Interviewer: The target is the sporulation initiation factor Spo0A from Erysipelotrichaceae, possibly just one domain: MEDVIMQQIVNIIAKDENRREEEVYQDMCVAIDCAYDHEDASIREQWRKIPHAQDKPTPQEVIAYFADNLQVHSNVRNFQK

The starting nanobody, numbered sequentially, is: QVQLQESGGGLVQAGGSLRLSCAASGGTFFIVQMAWFRQAPGKAREFAAGIRTVSGSTDYEDSVKGRFTISRDNAKNTMYLQMNSLKPEDTAVYYCAAARTYARTSERLQRRVDYWGKGTQVTVSS

Computed backbone of the complex, before any changes:
């Protein structure tokens, strides 16, 4: 379920940015890794709240978390970095 | 489910060469890192070499640098490990590993591996 949605999101971003889909997805993964291990503890604490099956959240889990949040002002751009 | 199949292991004399292959099948779009880990008799499984699937960036454990070369054929979803100048201490079961998330270090990658192959035995005789 989440993988299908992720592929659609990646396709849209890749077209908008004239980039390969695989590059878009990998940049999301790199951005999450950086945020999850960020030097600023407050940033790390926010990212630790995101439910994850493994050691840290996937892009799919991040998007599901923010899509389910009623008050979160998130966008795909933030976790690509 | 992603499945990983290693091949190319065997018996070789010290100084010799082997090439390992790992074919990945299933939903591989979300695999962002692949790696070879190895487990010598009586030792813990340890990182040997890794590669990012898109950029092709590689990383090597110090004891194999200059002797091992990791590569990947994106079209075939197959990762290779060219092992040259083999030493008896390279004797181990070599495991293909794949991860859906990026890890900056080999230590973090081991905890983030989502899929493991069954392993292929490499034996280097002196």
């Amino acid at each position: 379920m989440e993988d299908v949605i992720m592929q659609q999101i990646v396709n849209i971003i890749a077209k908008d940015e004239n980039r390969r889909e695989e590059e878009v997805y990998q940049d999301m993964c790199v951005a999450i890794d950086c945020a999850y291990d960020h030097e600023d503890a407050s940033i790390r604490e926010q990212w630790r709240k995101i439910p994850h099956a493994q050691d840290k959240p996937t892009p799919q889990e991040v998007i599901a978390y923010f899509a389910d949040n009623l008050q979160v002002h998130s966008n795909v751009r933030n976790f690509q970095k | 489910q992603v499945q990983l199949q290693e091949s190319g292991g065997g018996l070789v004399q010290a100084g010799g060469s082997l090439r390992l292959s790992c074919a990945a099948s299933g939903g591989t779009f979300f695999i962002v890192q692949m790696a070879w880990f190895r487990q010598a008799p009586g030792k813990a499984r340890e990182f040997a070499a890794g590669i990012r699937t898109v950029s092709g960036s590689t990383d090597y454990e110090d004891s194999v640098k200059g002797r091992f070369t990791i590569s990947r054929d994106n079209a075939k979803n197959t990762m290779y490990l060219q092992m040259n100048s083999l030493k008896p201490e390279d004797t181990a079961v070599y495991y293909c590993a794949a991860a859906r998330t990026y890890a900056r270090t080999s230590e973090r990658l081991q905890r983030r591996v989502d899929y493991w192959g069954k392993g292929t035995q490499v034996t280097v005789s002196s």

Designer: All structures and binding effects here are computed rather than measured, and may be mistaken.

Interviewer: The first round puts glutamate in place of Arg108 and lysine in place of Arg111, both in CDR3. Arg108 forms a salt bridge with target Asp37, and Arg111 grazes target Asp55. Does binding match, exceed or fall short of the starting template's?

Designer: It is predicted to fall short, with no reliable placement on the target. Glutamate may be repelled by these aspartates, though neither edit is tested alone. The template stays.

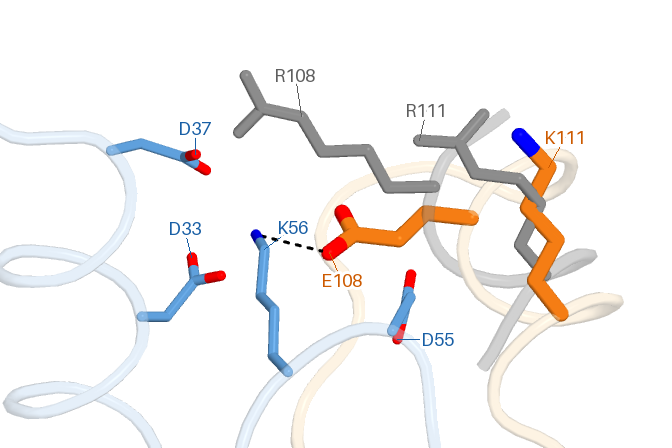
Glutamate at 108 and lysine at 111 near target Asp37 and Asp55, with old side chains gray, new ones orange and target residues blue. These views use one predicted model apiece and draw its polar contacts as dashes; only those that persist from model to model count as bonds in the text.

Interviewer: Next come leucine in place of Arg104 and phenylalanine in place of Arg112. Both arginines pair with target Asp33; Arg104 also reaches Asp37, and Arg112 Asp55. Does the association weaken or strengthen?

Designer: It weakens in the prediction, leaving the binding geometry uncertain. Two greasy side chains together may suit this acidic patch poorly.

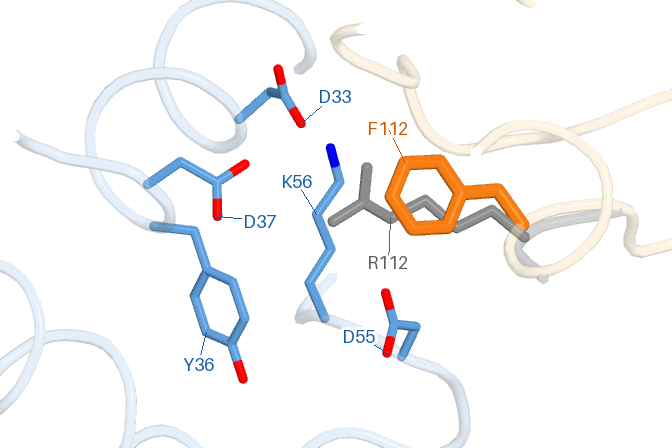
Phenylalanine at 112, laid onto the template's pose, near target Asp33, Asp55 and Lys56.

Interviewer: Take phenylalanine in place of Tyr102, which lies against target Cys29, Val30 and Asp33 and makes a backbone hydrogen bond to Lys56. Is this the better binder?

Designer: No, it is predicted to be comparable, so the template stays. The ring now meets target Gln26 and Cys29, while binder Arg104 and Arg108 each lose a salt bridge. The hydroxyl seems dispensable.

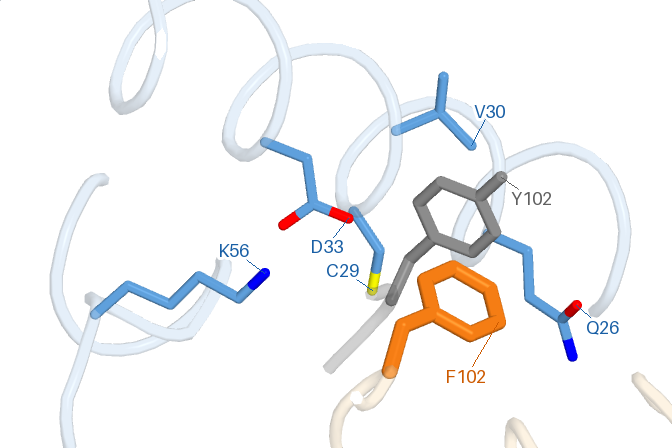
Phenylalanine at 102 among target Gln26, Cys29, Val30 and Asp33.

Interviewer: Now arginine in place of Phe29, serine in place of Val32 and histidine in place of Arg112. In CDR1, Phe29 contacts target Gln7, Glu21 and Glu22, and Val32 contacts Tyr25 and Cys29. How is recognition affected?

Designer: Predicted recognition suffers badly, and no trustworthy complex emerges. Stripping hydrophobic contact from the target's helices is a plausible cause, but histidine could contribute.

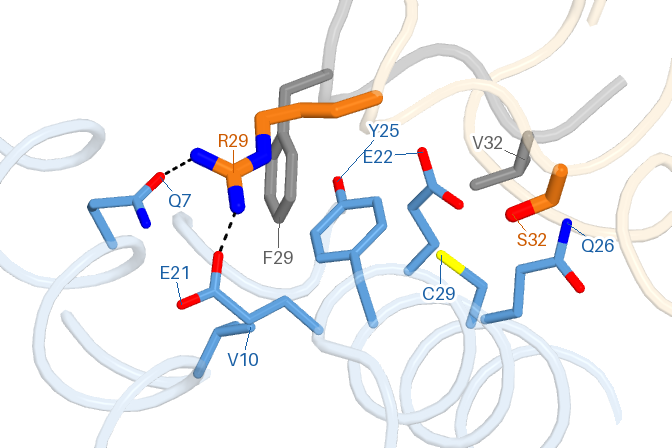
Arginine at 29 and serine at 32 near target Gln7, Glu22, Tyr25 and Cys29.

Interviewer: Consider aspartate in place of Ser55, arginine in place of Ala103 and phenylalanine in place of Arg111. The originals only brush the target, at Gln26, Asp33 and Lys56, and Asp55 respectively. Is binding lower or higher?

Designer: Lower, as modelled, with no dependable pose. Such faint original contacts don't explain the decline.

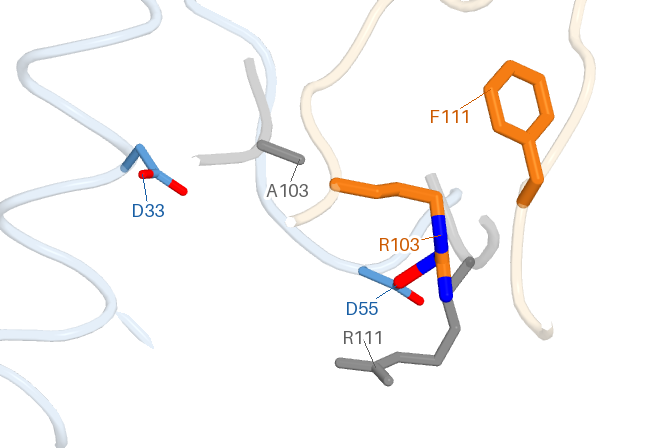
Arginine at 103 and phenylalanine at 111 near target Asp33 and Asp55.

Interviewer: Would serine in place of Ala103 and threonine in place of Arg104, the partner of target Asp33 and Asp37, be worth keeping?

Designer: Not especially; predicted binding hardly changes, and the template stays. Serine skims target Lys56 and threonine skims Asp33, so Arg104's salt bridges appear nonessential.

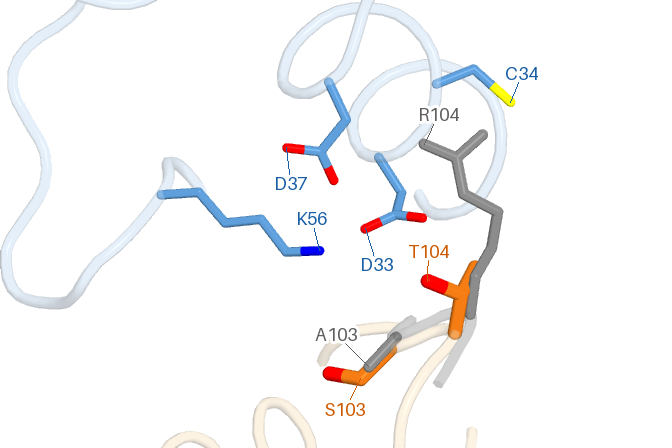
Serine at 103 and threonine at 104 beside target Asp33, Asp37 and Lys56.

Interviewer: Try glutamine in place of Arg52, alanine in place of Thr53 and aspartate in place of Tyr102. The first two, in CDR2, graze target Gln26, while Tyr102 covers Cys29, Val30 and Asp33. How does binding compare with the template's?

Designer: It is predicted to fall short, and the placement is unresolved. One suspect is the aspartate, which removes a ring and brings negative charge toward target Asp33.

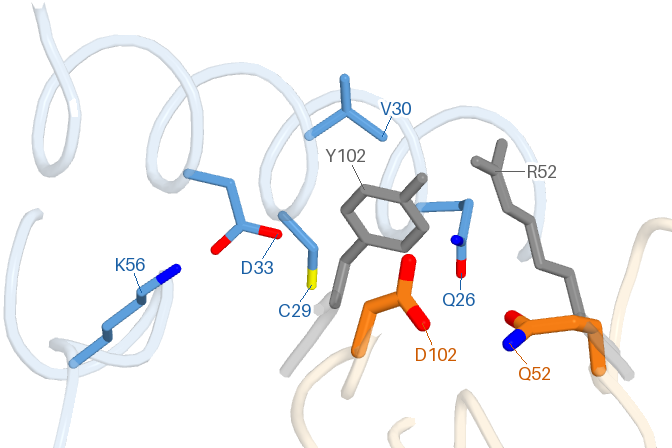
Glutamine at 52 and aspartate at 102 near target Gln26, Cys29 and Asp33.

Interviewer: What about leucine in place of Val32, next to target Tyr25 and Cys29, and serine in place of Thr101, which rests against target Thr58? Stronger or weaker?

Designer: Weaker, by prediction, without a convincing docked arrangement. Both edits are conservative, so these sites may be sensitive to shape, though either could be responsible.

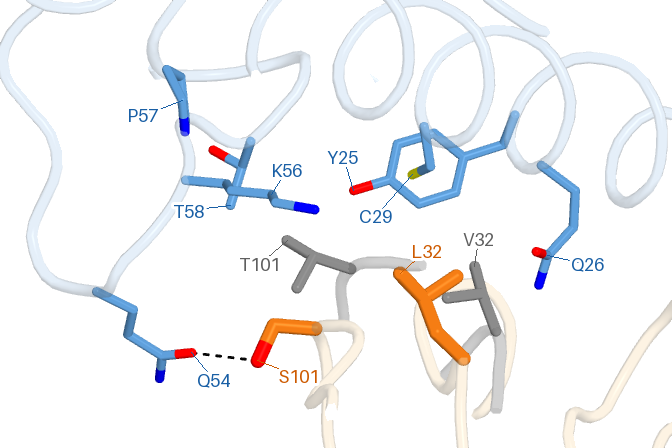
Leucine at 32 and serine at 101 near target Tyr25, Cys29 and Thr58.

Interviewer: Then asparagine in place of Thr53, at the edge of target Gln26, and lysine in place of Thr101, against target Thr58. Is that predicted to bind better?

Designer: No, worse, and its position is uncertain. A long, charged lysine may fit poorly by target Lys56 and Thr58, but asparagine cannot be cleared.

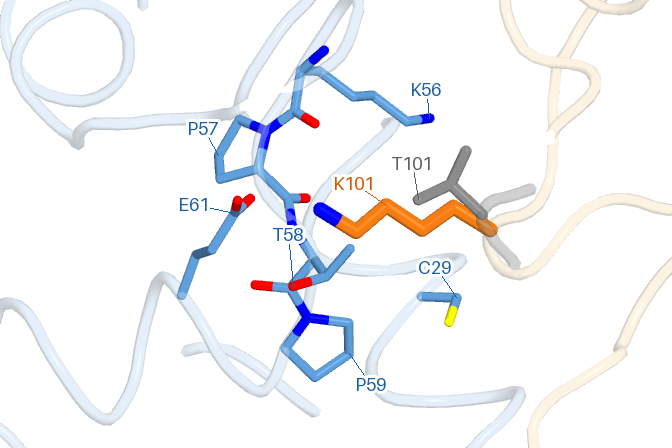
Lysine at 101, laid onto the template's pose, near target Lys56, Pro57 and Thr58.

Interviewer: Now histidine in place of Phe30, glycine in place of Thr53 and threonine in place of Asp114. Phe30 contacts target Asp3, Met6, Gln7 and Tyr25; the others brush Gln26 and Gln54. What happens to recognition?

Designer: It suffers in the prediction. With three edits and no reliable complex to inspect, the cause remains open.

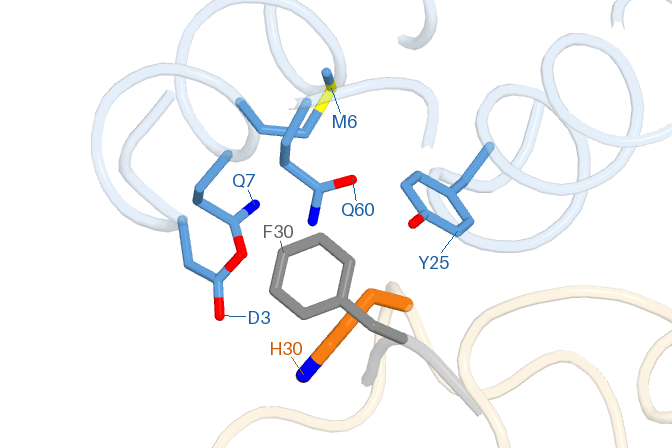
Histidine at 30 near target Asp3, Met6, Gln7 and Tyr25.

Interviewer: Suppose we put tyrosine in place of Phe30, isoleucine in place of Val54 and leucine in place of Arg111. Binder Val54 sits against target Glu22, Glu23 and Gln26. Does binding rise or fall?

Designer: Computed binding falls, and the pose is doubtful. Extra bulk at 30 or 54 might crowd the helices, or losing the charge at 111 might matter.

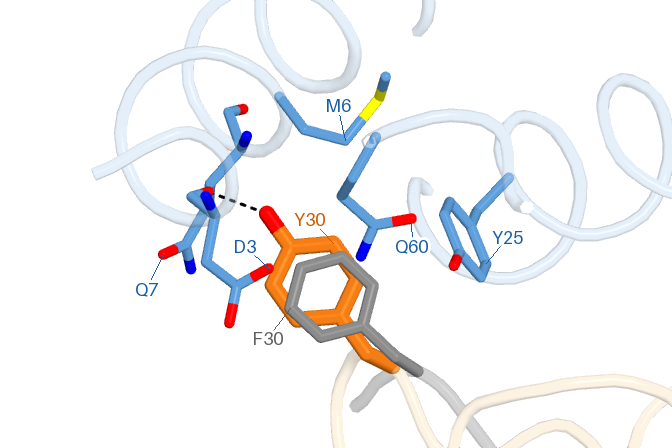
Tyrosine at 30 near target Asp3, Met6, Gln7 and Tyr25.

Interviewer: Take valine in place of Arg112 and serine in place of Asp114. Arg112 bridges target Asp33 and Asp55 but lies near the like-charged Lys56; Asp114 grazes target Gln54. Worth keeping?

Designer: Yes, predicted binding improves, and this becomes the template. Valine rests against target Asp55, and serine still grazes Gln54. Binder Thr101 gains a hydrogen bond to target Lys56, and binder Val113 a backbone one to Gln54. Removing the long cation may let the loops settle together, though serine could share the credit.

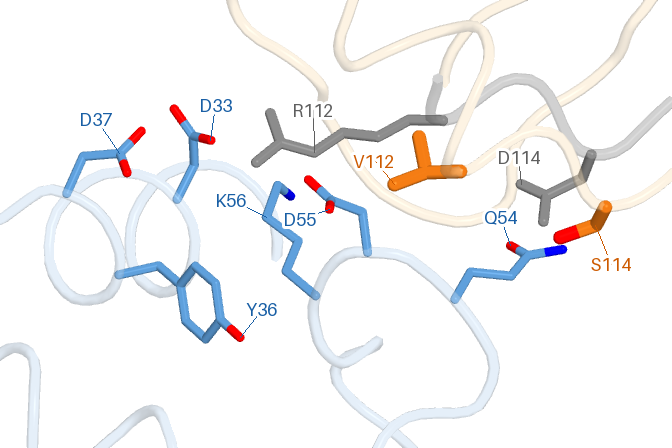
Valine at 112 and serine at 114 beside target Gln54, Asp55 and Lys56.

Interviewer: Next are serine in place of Phe30, phenylalanine in place of Tyr102 and aspartate in place of Val112. The old residues contact the target around Met6 and Tyr25, Cys29, and Asp55 respectively. Does binding exceed the template's?

Designer: It is predicted to, and all three edits carry forward. Ser30 keeps only target Tyr25, while binder Phe29 shifts from target Glu21 and Glu22 onto Met6 and Tyr25. Phe102 meets target Gln26 and Cys29, and binder Thr53 gains a hydrogen bond to Gln26. Asp112 hydrogen-bonds to target Asp55's backbone despite their like charges.

Phe102 alone made little difference earlier, so the gain may come from room for Phe29, the bond at 112, or the combination.

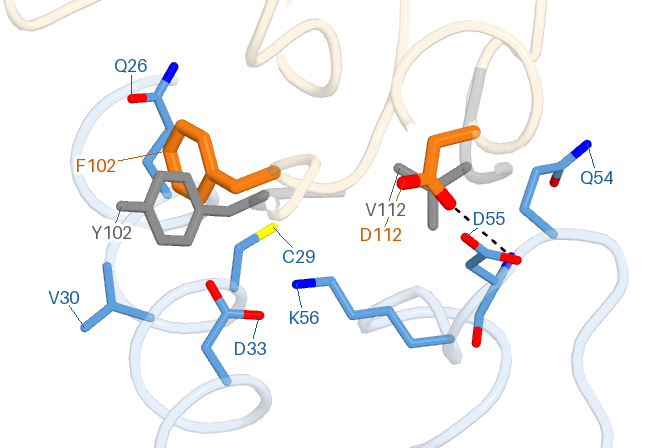
Phenylalanine at 102 and aspartate at 112 near target Gln26, Cys29, Gln54 and Asp55.

Interviewer: Now tyrosine in place of Phe29, alanine in place of Val54 and threonine in place of Arg111. Phe29 nestles among target Met6, Gln7, Val10 and Tyr25, Val54 meets Glu22, Glu23 and Gln26, and Arg111 skims Gln54 and Asp55. Stronger or weaker?

Designer: Much weaker in the prediction, with no credible pose. A hydroxyl may be unwelcome in that largely hydrophobic site, and alanine offers less contact, but the effects can't be separated.

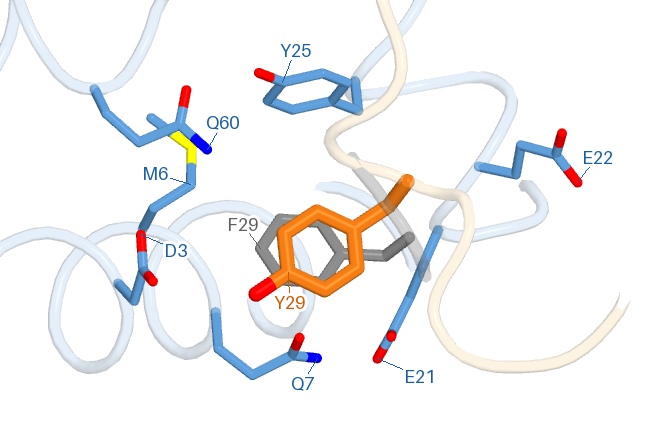
Tyrosine at 29 near target Met6, Gln7 and Tyr25.

Interviewer: Consider asparagine in place of Asp112, which touches target Gln54 and bonds to Asp55's backbone, close to its negative charge. Is this the better binder?

Designer: Yes, predicted better, and it is the new template. Asn112 keeps that bond and adds one to target Asp55 and a backbone bond to Gln54, although binder Arg108 loses a salt bridge to Asp55. The amide probably helps by replacing repulsion with a hydrogen-bond donor of similar size.

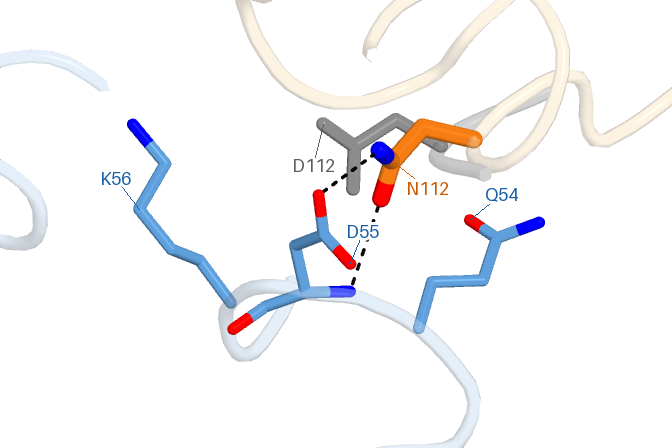
Asparagine at 112 beside target Gln54, Asp55 and Lys56.

Interviewer: What of glutamine in place of Val54, glutamine in place of Arg108 and asparagine in place of Ser114? Val54 contacts target Glu22, Glu23 and Gln26, while the others brush Asp55 and Gln54. How does recognition respond?

Designer: Predicted recognition is essentially the same, so the template stays. The glutamine at 54 hydrogen-bonds to target Arg20, and Asn114 to target Gln54. However, binder Arg72 loses its salt bridge to target Glu22, and Asn112 its backbone bond to Gln54. Gains and losses may cancel.

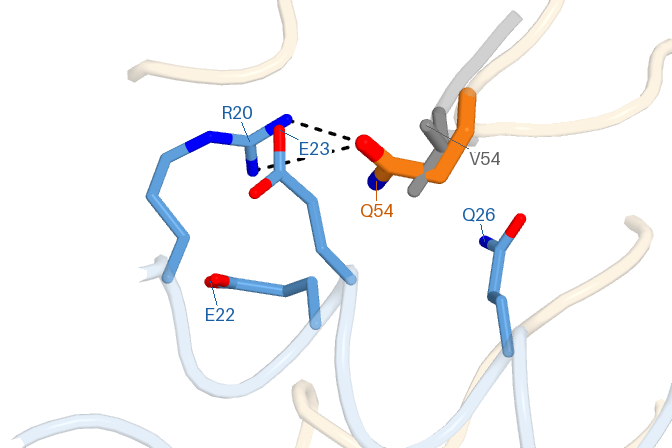
Glutamine at binder position 54 near target Arg20, Glu22, Glu23 and Gln26.

Interviewer: Then leucine in place of Asn112, which bonds to target Gln54 and Asp55, and glutamate in place of Ser114, at the fringe of Gln54. Lower or higher?

Designer: Far lower, as computed. Leucine touches target Gln54 without those hydrogen bonds, and glutamate finds no steady partner. Binder Arg100 and Thr101 also leave target Thr58. The lost bonds probably helped anchor CDR3, though the added negative charge may hurt too.

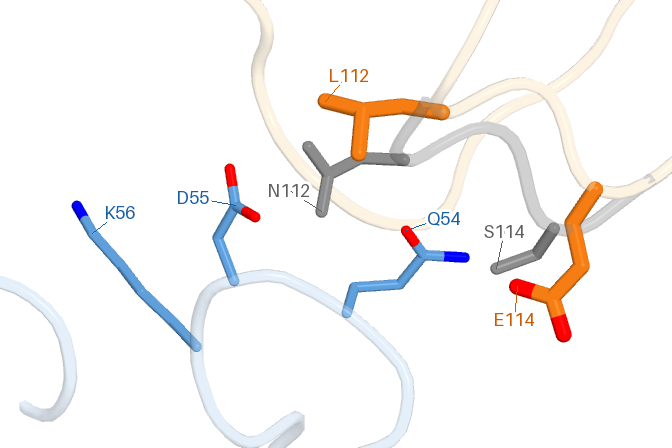
Leucine at 112 and glutamate at 114 near target Gln54, Asp55 and Lys56.

Interviewer: Would you keep leucine in place of Phe29 and phenylalanine in place of Arg100? Phe29 occupies the site by target Met6 and Val10. Arg100 pairs with target Asp3, makes a backbone bond to Tyr25 and touches Thr58.

Designer: No, predicted binding declines sharply. Leucine slides toward target Glu21 and Glu22, giving up Gln7 and Val10. Phe100 makes only glancing contacts, without the salt bridge or hydrogen bond. Both losses may matter.

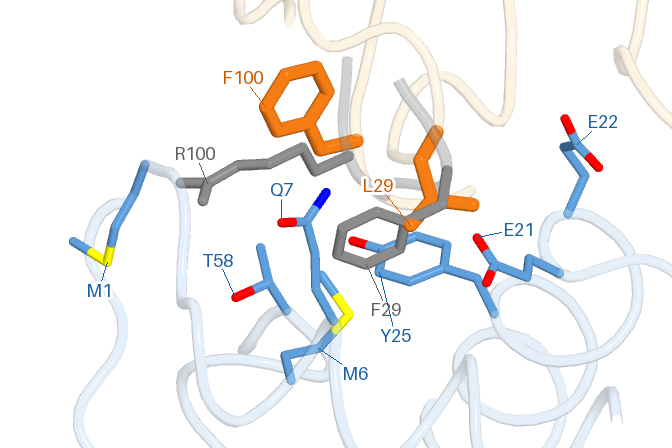
Leucine at 29 and phenylalanine at 100 near target Met6, Glu22, Tyr25 and Thr58.

Interviewer: Take leucine in place of Phe29 with threonine in place of Val32, which now contacts target Tyr25 and Gln26. Does binding match the template's?

Designer: It is predicted to fall short. Threonine keeps valine's partners, while leucine holds target Met6, Gln7 and Tyr25 but again misses Val10. Leucine may underfill the site, though threonine's polarity could also cost something.

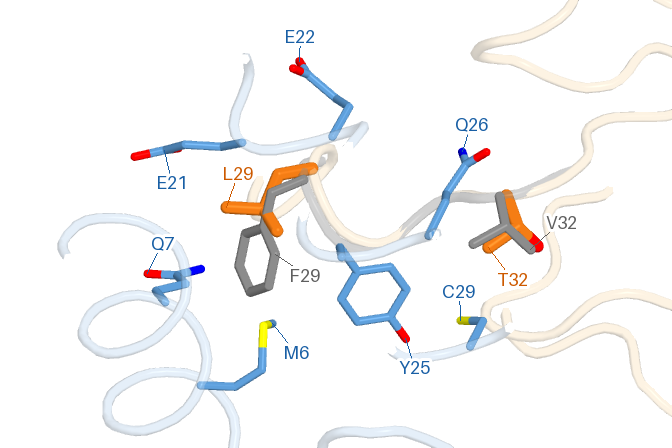
Leucine at 29 and threonine at 32 near target Met6, Gln7, Tyr25 and Gln26.

Interviewer: Which design is best overall?

Designer: The template carrying Ser30, Phe102, Asn112 and Ser114: QVQLQESGGGLVQAGGSLRLSCAASGGTFSIVQMAWFRQAPGKAREFAAGIRTVSGSTDYEDSVKGRFTISRDNAKNTMYLQMNSLKPEDTAVYYCAAARTFARTSERLQRNVSYWGKGTQVTVSS

It is predicted to bind far better than the start, with moderate confidence in the interface.

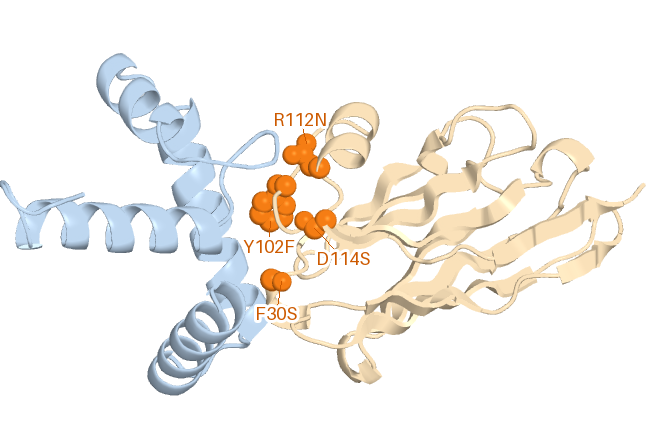
The final complex, with the target pale blue, the binder pale orange and side chains that differ from the start as orange spheres.

Interviewer: So what does this target want from a binder?

Designer: Along its helices, the predictions favor phenylalanine at binder position 29 against target Met6, Val10 and Tyr25, with room from a small residue at 30. Val32 and an aromatic ring at 102 cover the stretch from target Tyr25 to Cys29. Binder Thr53 bonds to target Gln26, with Val54 alongside, and Thr101 rests against target Thr58.

They also favor arginines at 72, 100 and 111, facing target Glu22, Asp3 and Asp55. The clearest single preference is asparagine at 112, which joins Val113's backbone in hydrogen-bonding to the target loop at Gln54 and Asp55. The arginines at 104 and 108 seem replaceable by neutral polar residues.

The predictions argue against replacing Phe29 or Arg100, large hydrophobes at 112, and acidic side chains facing the target's aspartates, though most of that evidence comes from combined edits.